Scientist: The target is the bacterial small ribosomal subunit protein uS15: MITKEEKQELVDRFGNGPDDTGTPEVQIAIFTKRIQRLTEHLKEHPNDNSTRHGLLDLVGKRRRLLNYLEDNEIERYRSIRDELELRK

The starting nanobody, numbered sequentially along its chain, is: QWQLVESGGGLVQAGGSLRLSCTASGFTSRIYMMGWYRQTAGNEREWVAFIFKLGATIYADSVKGRFTISRDNAKNTVYLQMNSLKPEDTAVYYCAALINTWDFDLHWGQGTPVTVSS

A model of the two together, with the target as the first chain:
Amino acid sequence: MITKEEKQELVDRFGNGPDDTGTPEVQIAIFTKRIQRLTEHLKEHPNDNSTRHGLLDLVGKRRRLLNYLEDNEIERYRSIRDELELRK
Amino acid sequence: QWQLVESGGGLVQAGGSLRLSCTASGFTSRIYMMGWYRQTAGNEREWVAFIFKLGATIYADSVKGRFTISRDNAKNTVYLQMNSLKPEDTAVYYCAALINTWDFDLHWGQGTPVTVSS
């Protein structure tokens, strides 16, 4: 899963302060990293339906936050997309 | 460029059945997962059923045993067979697709309304 250090790195990069875990960009970044790791897990464990349920829940949560930014904060939406694409 | 087109919604009596279809057009790359969300008035969209590229399927608990998702890869189409419908299944049903897990754009169709009357 995501480590405490990795989470703090995302808070530092995308948050409005060092302890800001509530900002949509921070949450989107955390969900993206978790989705990536679950997808890699599923390559090794293709019959793990519990993980598939978790993956789908995370994709939905991330999409809701992205829809919020796209509808209300378009510049932030574009910025977080660009930032996360750089980590591919 | 590419889009999701749903069909098959409508009005049905409780206990009845409907089959929804969704075709992805204009995109020929592999789609990681395709399936369905639904949305009732005043609520967030919730996932219903998905089929993954390698064939695995998952269902929300509220529809297990009643709904079946399937795919025709030649037509790039997924189907949702909805049996034993209940009034609480009334919602707008959205086809959804994710090309890859890094893609921010979970792509949505226009939605097809399903009404289940008592």

Colleague: All structures and binding effects here are computational predictions, not measurements.

Scientist: What do F52V and I58Y in the binder's CDR2 do?

Colleague: They are predicted to be deleterious, so the start remains the current lead. Binder F52 rests against target R52 and L55, and binder I58 against target R52, H53 and L56. The variant has no reliable placement, so its contacts cannot tell us which substitution is responsible.

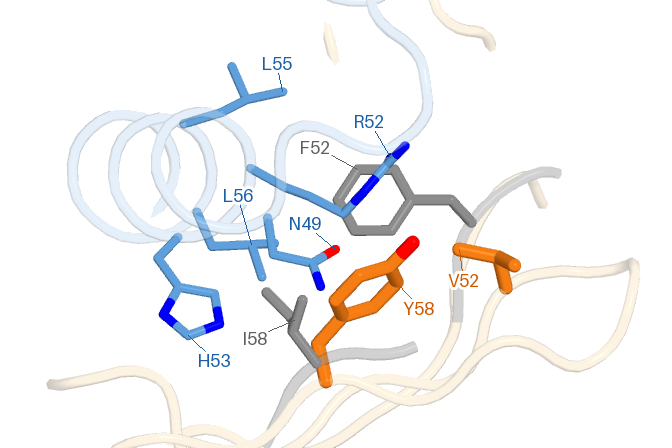
F52V and I58Y near target N49, R52, H53, L55 and L56, with old side chains gray, new ones orange and target residues blue. Here and below, any dashes link polar atoms that lie close in one sampled model; the text counts only contacts that most of the models share.

Scientist: What about L98D in CDR3?

Colleague: It underperforms in silico. Binder L98 touches target V59, and with aspartate no dependable binding mode emerges. A charge probably suits this hydrophobic contact poorly.

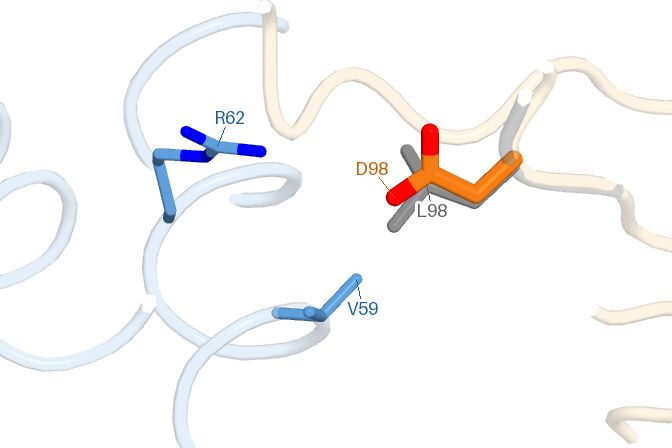
L98D near target V59 and R62, with the variant overlaid on the earlier pose.

Scientist: And F52E in CDR2?

Colleague: The predicted effect is positive, making this the current lead. The ring's packing against target R52 and L55 gives way to a salt bridge with that arginine, which may explain the gain. The binder also shifts: its framework Y37 hydrogen-bonds to the backbone of target L56, while its M33 leaves target L56 and V59.

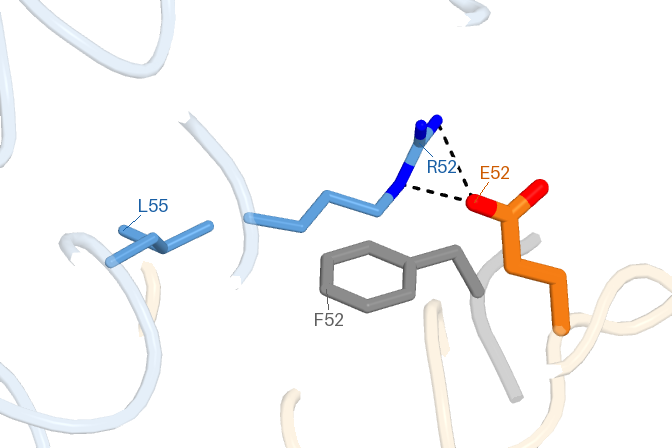
F52E beside target R52 and L55.

Scientist: How do D103E and L106Y in CDR3 fare?

Colleague: The variant is a far poorer predicted binder, with no convincing docked arrangement. Binder D103 only grazes target R62, whereas L106 lies against target V59 and R63 and makes a backbone hydrogen bond to R63. Tyrosine may crowd that site, though its effect is not isolated.

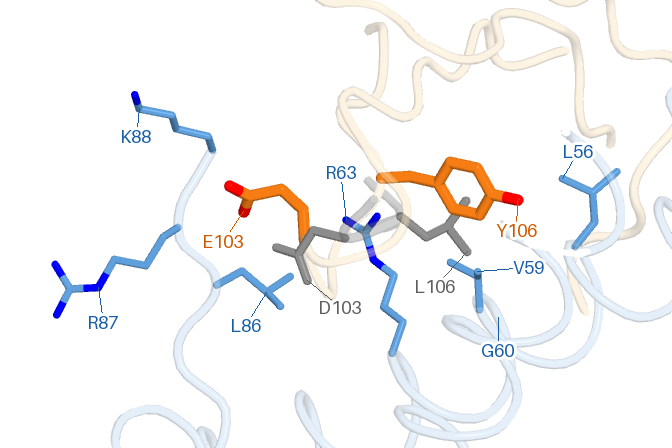
D103E and L106Y with nearby target residues, including V59, R63 and R87.

Scientist: What happens with W102K and D103W in the same loop?

Colleague: The pair outperforms in silico, and both join E52 in the current lead. Binder W102 has no persistent contact, and lysine only brushes target Q36, E85 and R87. At binder 103, a marginal aspartate becomes a tryptophan nestled against target R62, L66, L84 and E85, with a backbone hydrogen bond to R62. The large ring plausibly does more here than next door, but the substitutions share the credit.

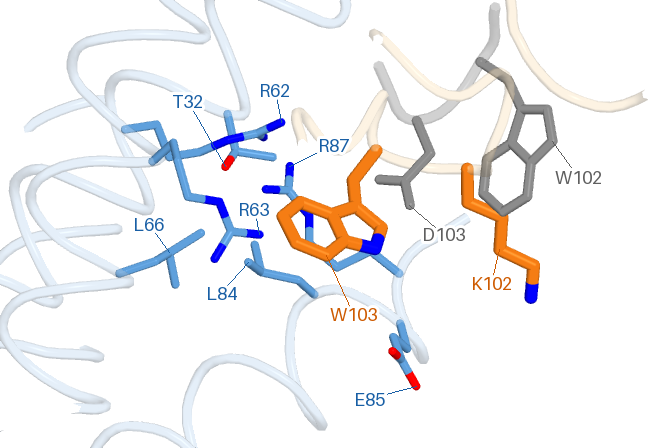
W102K and D103W among target residues including R62, L66, L84 and E85.

Scientist: Take I58D in CDR2 with L106E in CDR3.

Colleague: The predicted effect is strongly negative. Binder 58 trades packing against target R52 and H53 for a hydrogen bond to H53. Binder 106 still touches target V59 and gains salt bridges to R62 and R63, but loses its backbone hydrogen bond. The binder moves, and its W103 leaves target R62 and L66. The new polar contacts apparently do not repay those losses.

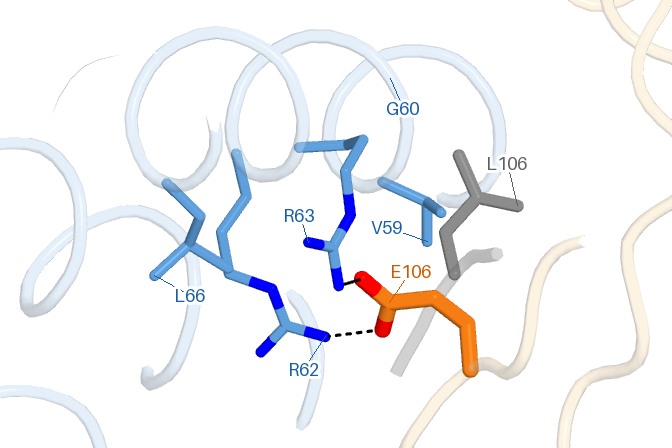
L106E near target V59, G60, R62, R63 and L66.

Scientist: What of F50S in CDR2 with W103D in CDR3?

Colleague: They are predicted to be highly deleterious, and the binder cannot be placed reliably. Binder F50 covers target L56, and W103 covers the patch around target L66 and L84. Small polar side chains presumably cannot replace that aromatic packing, though either loss could dominate.

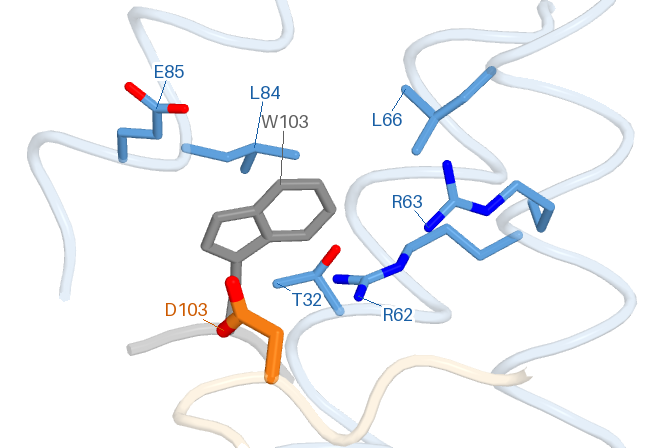
W103D with target residues including R62, L66, L84 and E85.

Scientist: And T57I in CDR2?

Colleague: It is predicted to be neutral and is not kept. Neither side chain steadily touches the target, which probably explains the tolerance. Added packing of binder M33 on target L56 and binder E52 on target R52 brings no evident advantage.

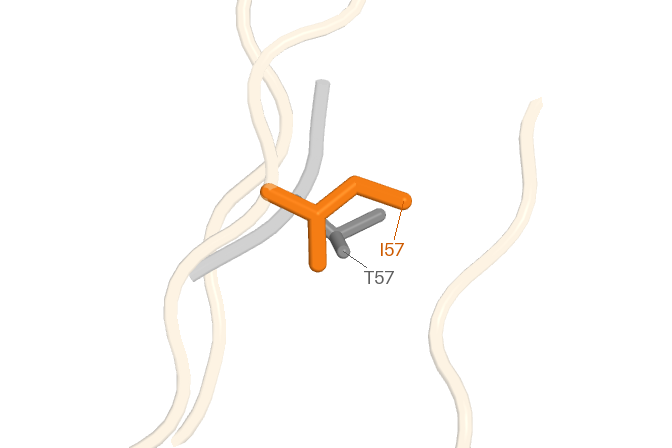
T57I, with no target residue close enough to draw.

Scientist: What do the neighbouring I58V and Y59P do?

Colleague: They match the current lead in silico, without replacing it. The shorter valine still reaches target R52 but no longer packs against H53. Binder 59 only skims that histidine as either tyrosine or proline, so there seems little to lose.

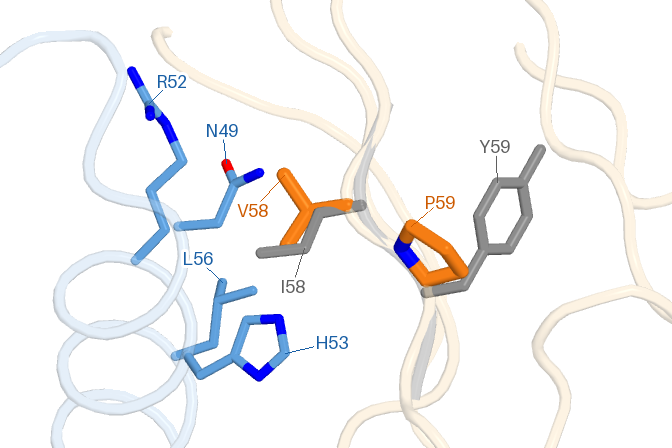
I58V and Y59P near target N49, R52, H53 and L56.

Scientist: How about L106Q in CDR3?

Colleague: It underperforms badly in silico. Glutamine lies against target V59 and R63 as leucine does, but the backbone hydrogen bond to R63 disappears. As the binder shifts, its D105 loses a salt bridge to target R63, and its W103 moves from target R62 and L66 toward T32. Position 106 therefore appears to influence how the whole loop sits.

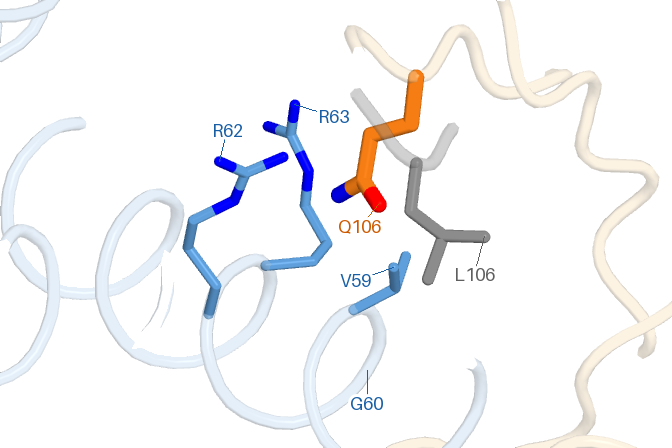
L106Q beside target V59, G60, R62 and R63.

Scientist: What does Y32A do in CDR1?

Colleague: Predicted binding is about unchanged, and the current lead keeps tyrosine. Its ring makes only glancing contact with target L42 and R52, and alanine makes no lasting contact, so the ring seems dispensable in this pose.

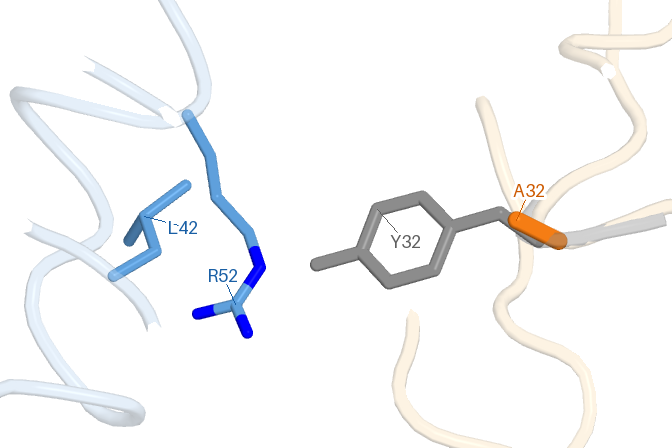
Y32A near target L42 and R52.

Scientist: And I58H in CDR2 with W103V in CDR3?

Colleague: Together they are predicted to be neutral, and neither is carried forward. Histidine preserves packing against target R52 and H53 and adds a hydrogen bond to H53. Valine retains the backbone hydrogen bond to target R62 but exchanges tryptophan's broad packing for target T32. Both may be tolerated, or a gain may offset a loss.

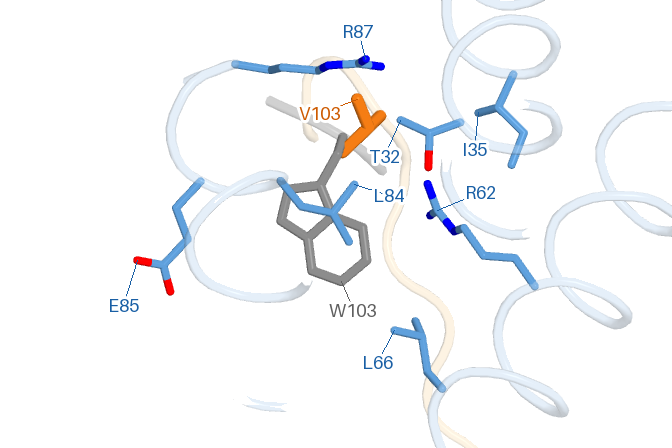
W103V among target residues including T32, R62, L66 and L84.

Scientist: What about Y59F in CDR2?

Colleague: It is a comparable predicted binder, so the current lead stands. Removing the hydroxyl costs only a faint contact with target H53, which apparently matters little.

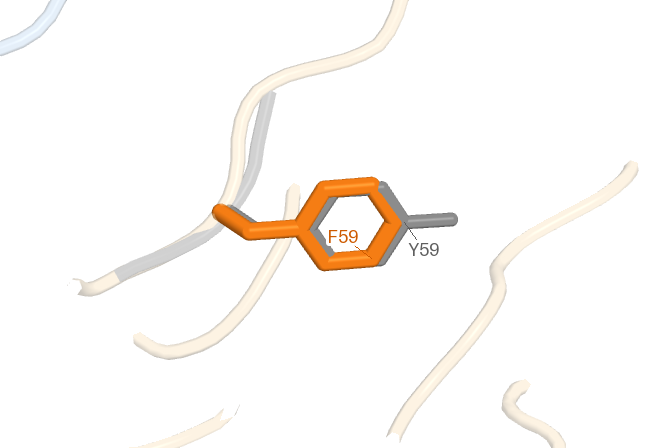
Y59F, with no target residue within drawing distance.

Scientist: How do F50I in CDR2 and L106W in CDR3 compare?

Colleague: Their predicted effect is sharply negative. Isoleucine maintains contact with target L56. Tryptophan lies against target L56 and V59, giving up leucine's hold on R63. In the shifted pose, binder L98 leaves target V59, and binder W103 loses its packing and backbone hydrogen bond with target R62. Bulk at 106 may displace CDR3, although F50I could contribute.

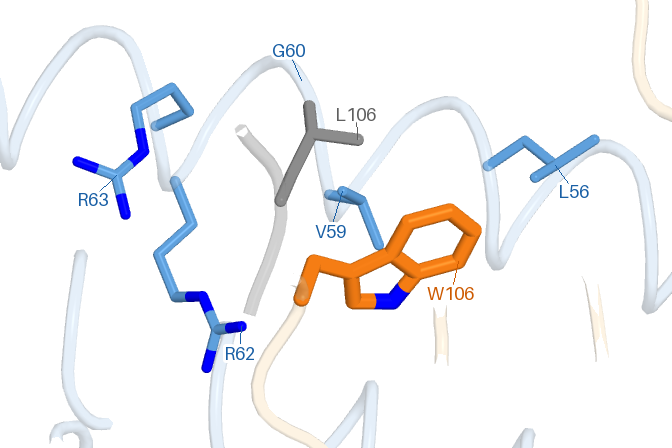
L106W near target L56, V59, G60, R62 and R63.

Scientist: Take E52W in CDR2 with L106D in CDR3.

Colleague: The combination is predicted to be beneficial and becomes the current lead. Binder 52 exchanges its salt bridge for packing across target R52, L55 and L56. Binder 106 goes the other way, trading packing and its backbone hydrogen bond for salt bridges with target R62 and R63. The binder resettles, bringing its Y32 onto target T39 and its M33 onto target L55 and L56, while its W103 leaves target R62 and L66.

A ring suits the leucines and an acid suits the arginines, but neither substitution is isolated. Glutamate at 106 makes the same salt bridges in the much poorer I58D variant, so charge pairing alone guarantees nothing.

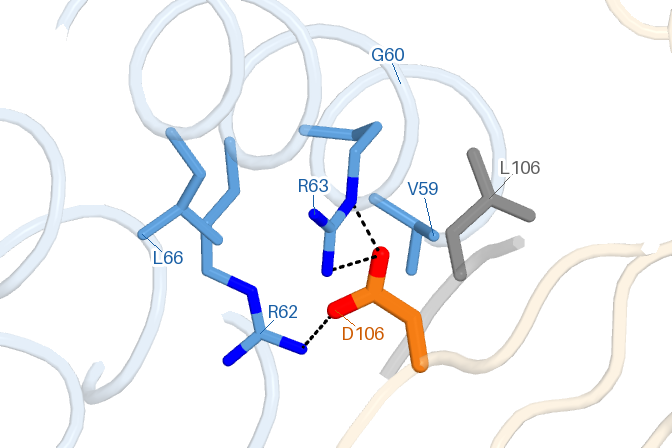
L106D beside target V59, G60, R62, R63 and L66.

Scientist: What happens with M33R in CDR1 and F50M in CDR2?

Colleague: They give a much poorer predicted binder, with no trustworthy pose. Binder M33 lies on target L55 and L56, and F50 also covers target L56. Arginine probably fits poorly against these leucines in a positively charged neighbourhood, and losing the ring may add to the cost.

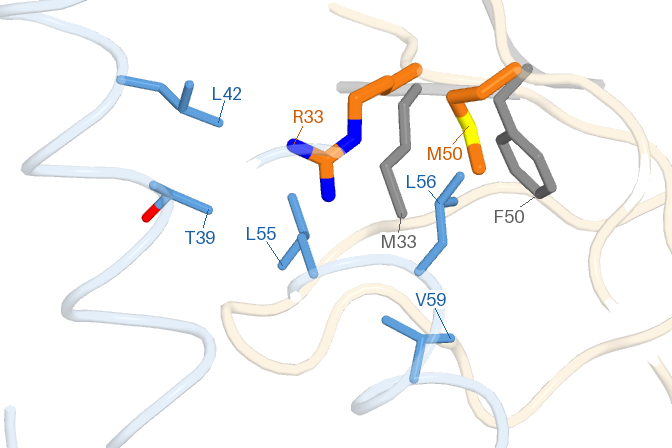
M33R and F50M near target T39, L42, L55, L56 and V59, with the variant overlaid on the earlier pose.

Scientist: And W103D with D106P in CDR3?

Colleague: They are predicted to be strongly deleterious. Binder W103 sits against target T32, Q36 and L84, with backbone-mediated hydrogen bonds to R62 and L84. Aspartate replaces these with a salt bridge to target R87. Proline loses the salt bridges to target R62 and R63 and finds no stable contact. Binder Y32 and M33 also lose packing, suggesting that the disruption spreads to CDR1.

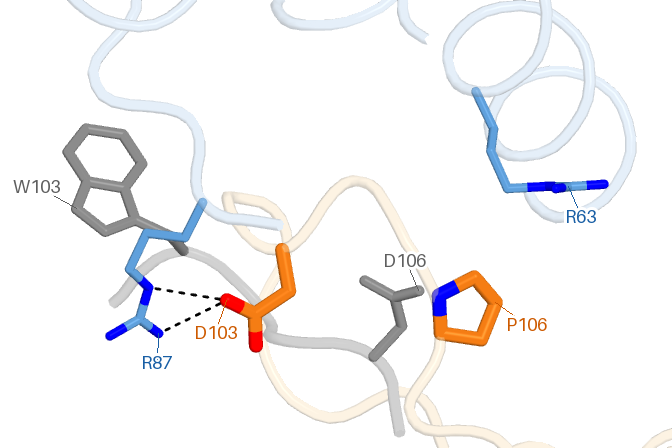
W103D and D106P near target R63 and R87, with the old binder overlaid on the new pose.

Scientist: What about W52F in CDR2 with D106P in CDR3?

Colleague: This variant underperforms by a wide margin in silico. The smaller ring reaches target R52 but not L55 or L56, while proline touches target V59 and cannot pair with the arginines. Binder Y32 also leaves target T39, and framework E44 loses its salt bridge to target R64. Both proline variants fare much worse, which casts suspicion on D106P, but each has another substitution.

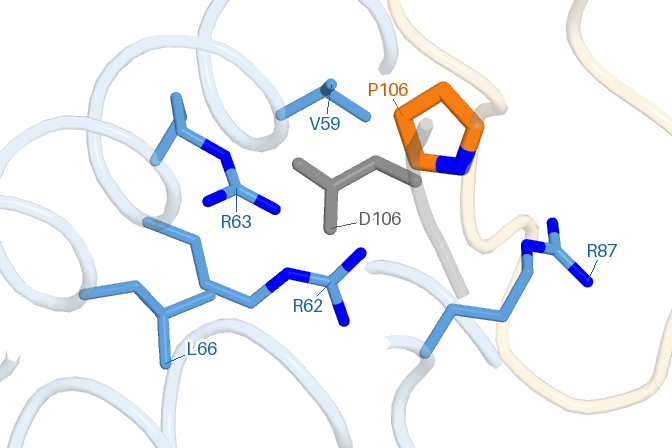
D106P near target V59, R62, R63, L66 and R87.

Scientist: Which design is best overall?

Colleague: The one carrying F52W, W102K, D103W and L106D relative to the start. It is a far better predicted binder than the starting nanobody, with moderate confidence in its modelled interface. Its sequence is: QWQLVESGGGLVQAGGSLRLSCTASGFTSRIYMMGWYRQTAGNEREWVAFIWKLGATIYADSVKGRFTISRDNAKNTVYLQMNSLKPEDTAVYYCAALINTKWFDDHWGQGTPVTVSS

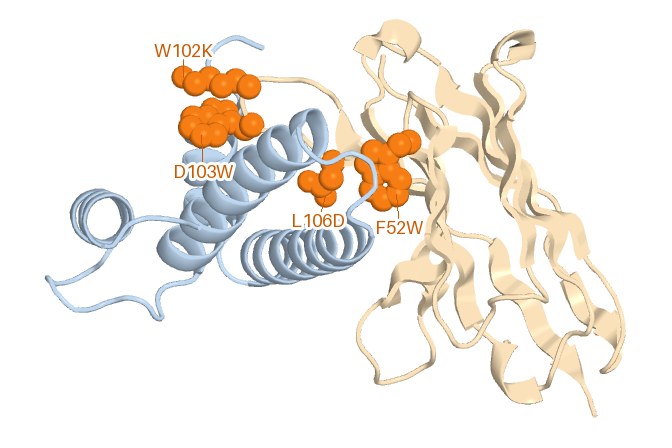
The final complex, with the target pale blue, the binder pale orange and side chains that differ from the start as orange spheres.

Scientist: So what does this target want from a binder?

Colleague: The predictions favor hydrophobic cover for target L55, L56 and V59 along one helix, supplied by binder M33, W47, F50, W52 and L98. Acidic side chains meet the neighbouring arginines: binder D106 pairs with target R62 and R63, and binder E44 with target R64. The support for W52 and D106 applies to them as a pair. In CDR3, aromatic W103 and F104 cover the surface around target T32, I35 and Q36 and make backbone hydrogen bonds to target R62.

Binder 32, 57 and 59 tolerate the substitutions tried in an earlier pose, as does 58 with valine or histidine in paired variants. The predictions disfavor aspartate at binder 98 and glutamine at 106. With less certainty, because the substitutions come in pairs, they also disfavor replacing F50, arginine at 33, valine at 52, aspartate at 58 or 103, and proline or large aromatics at 106.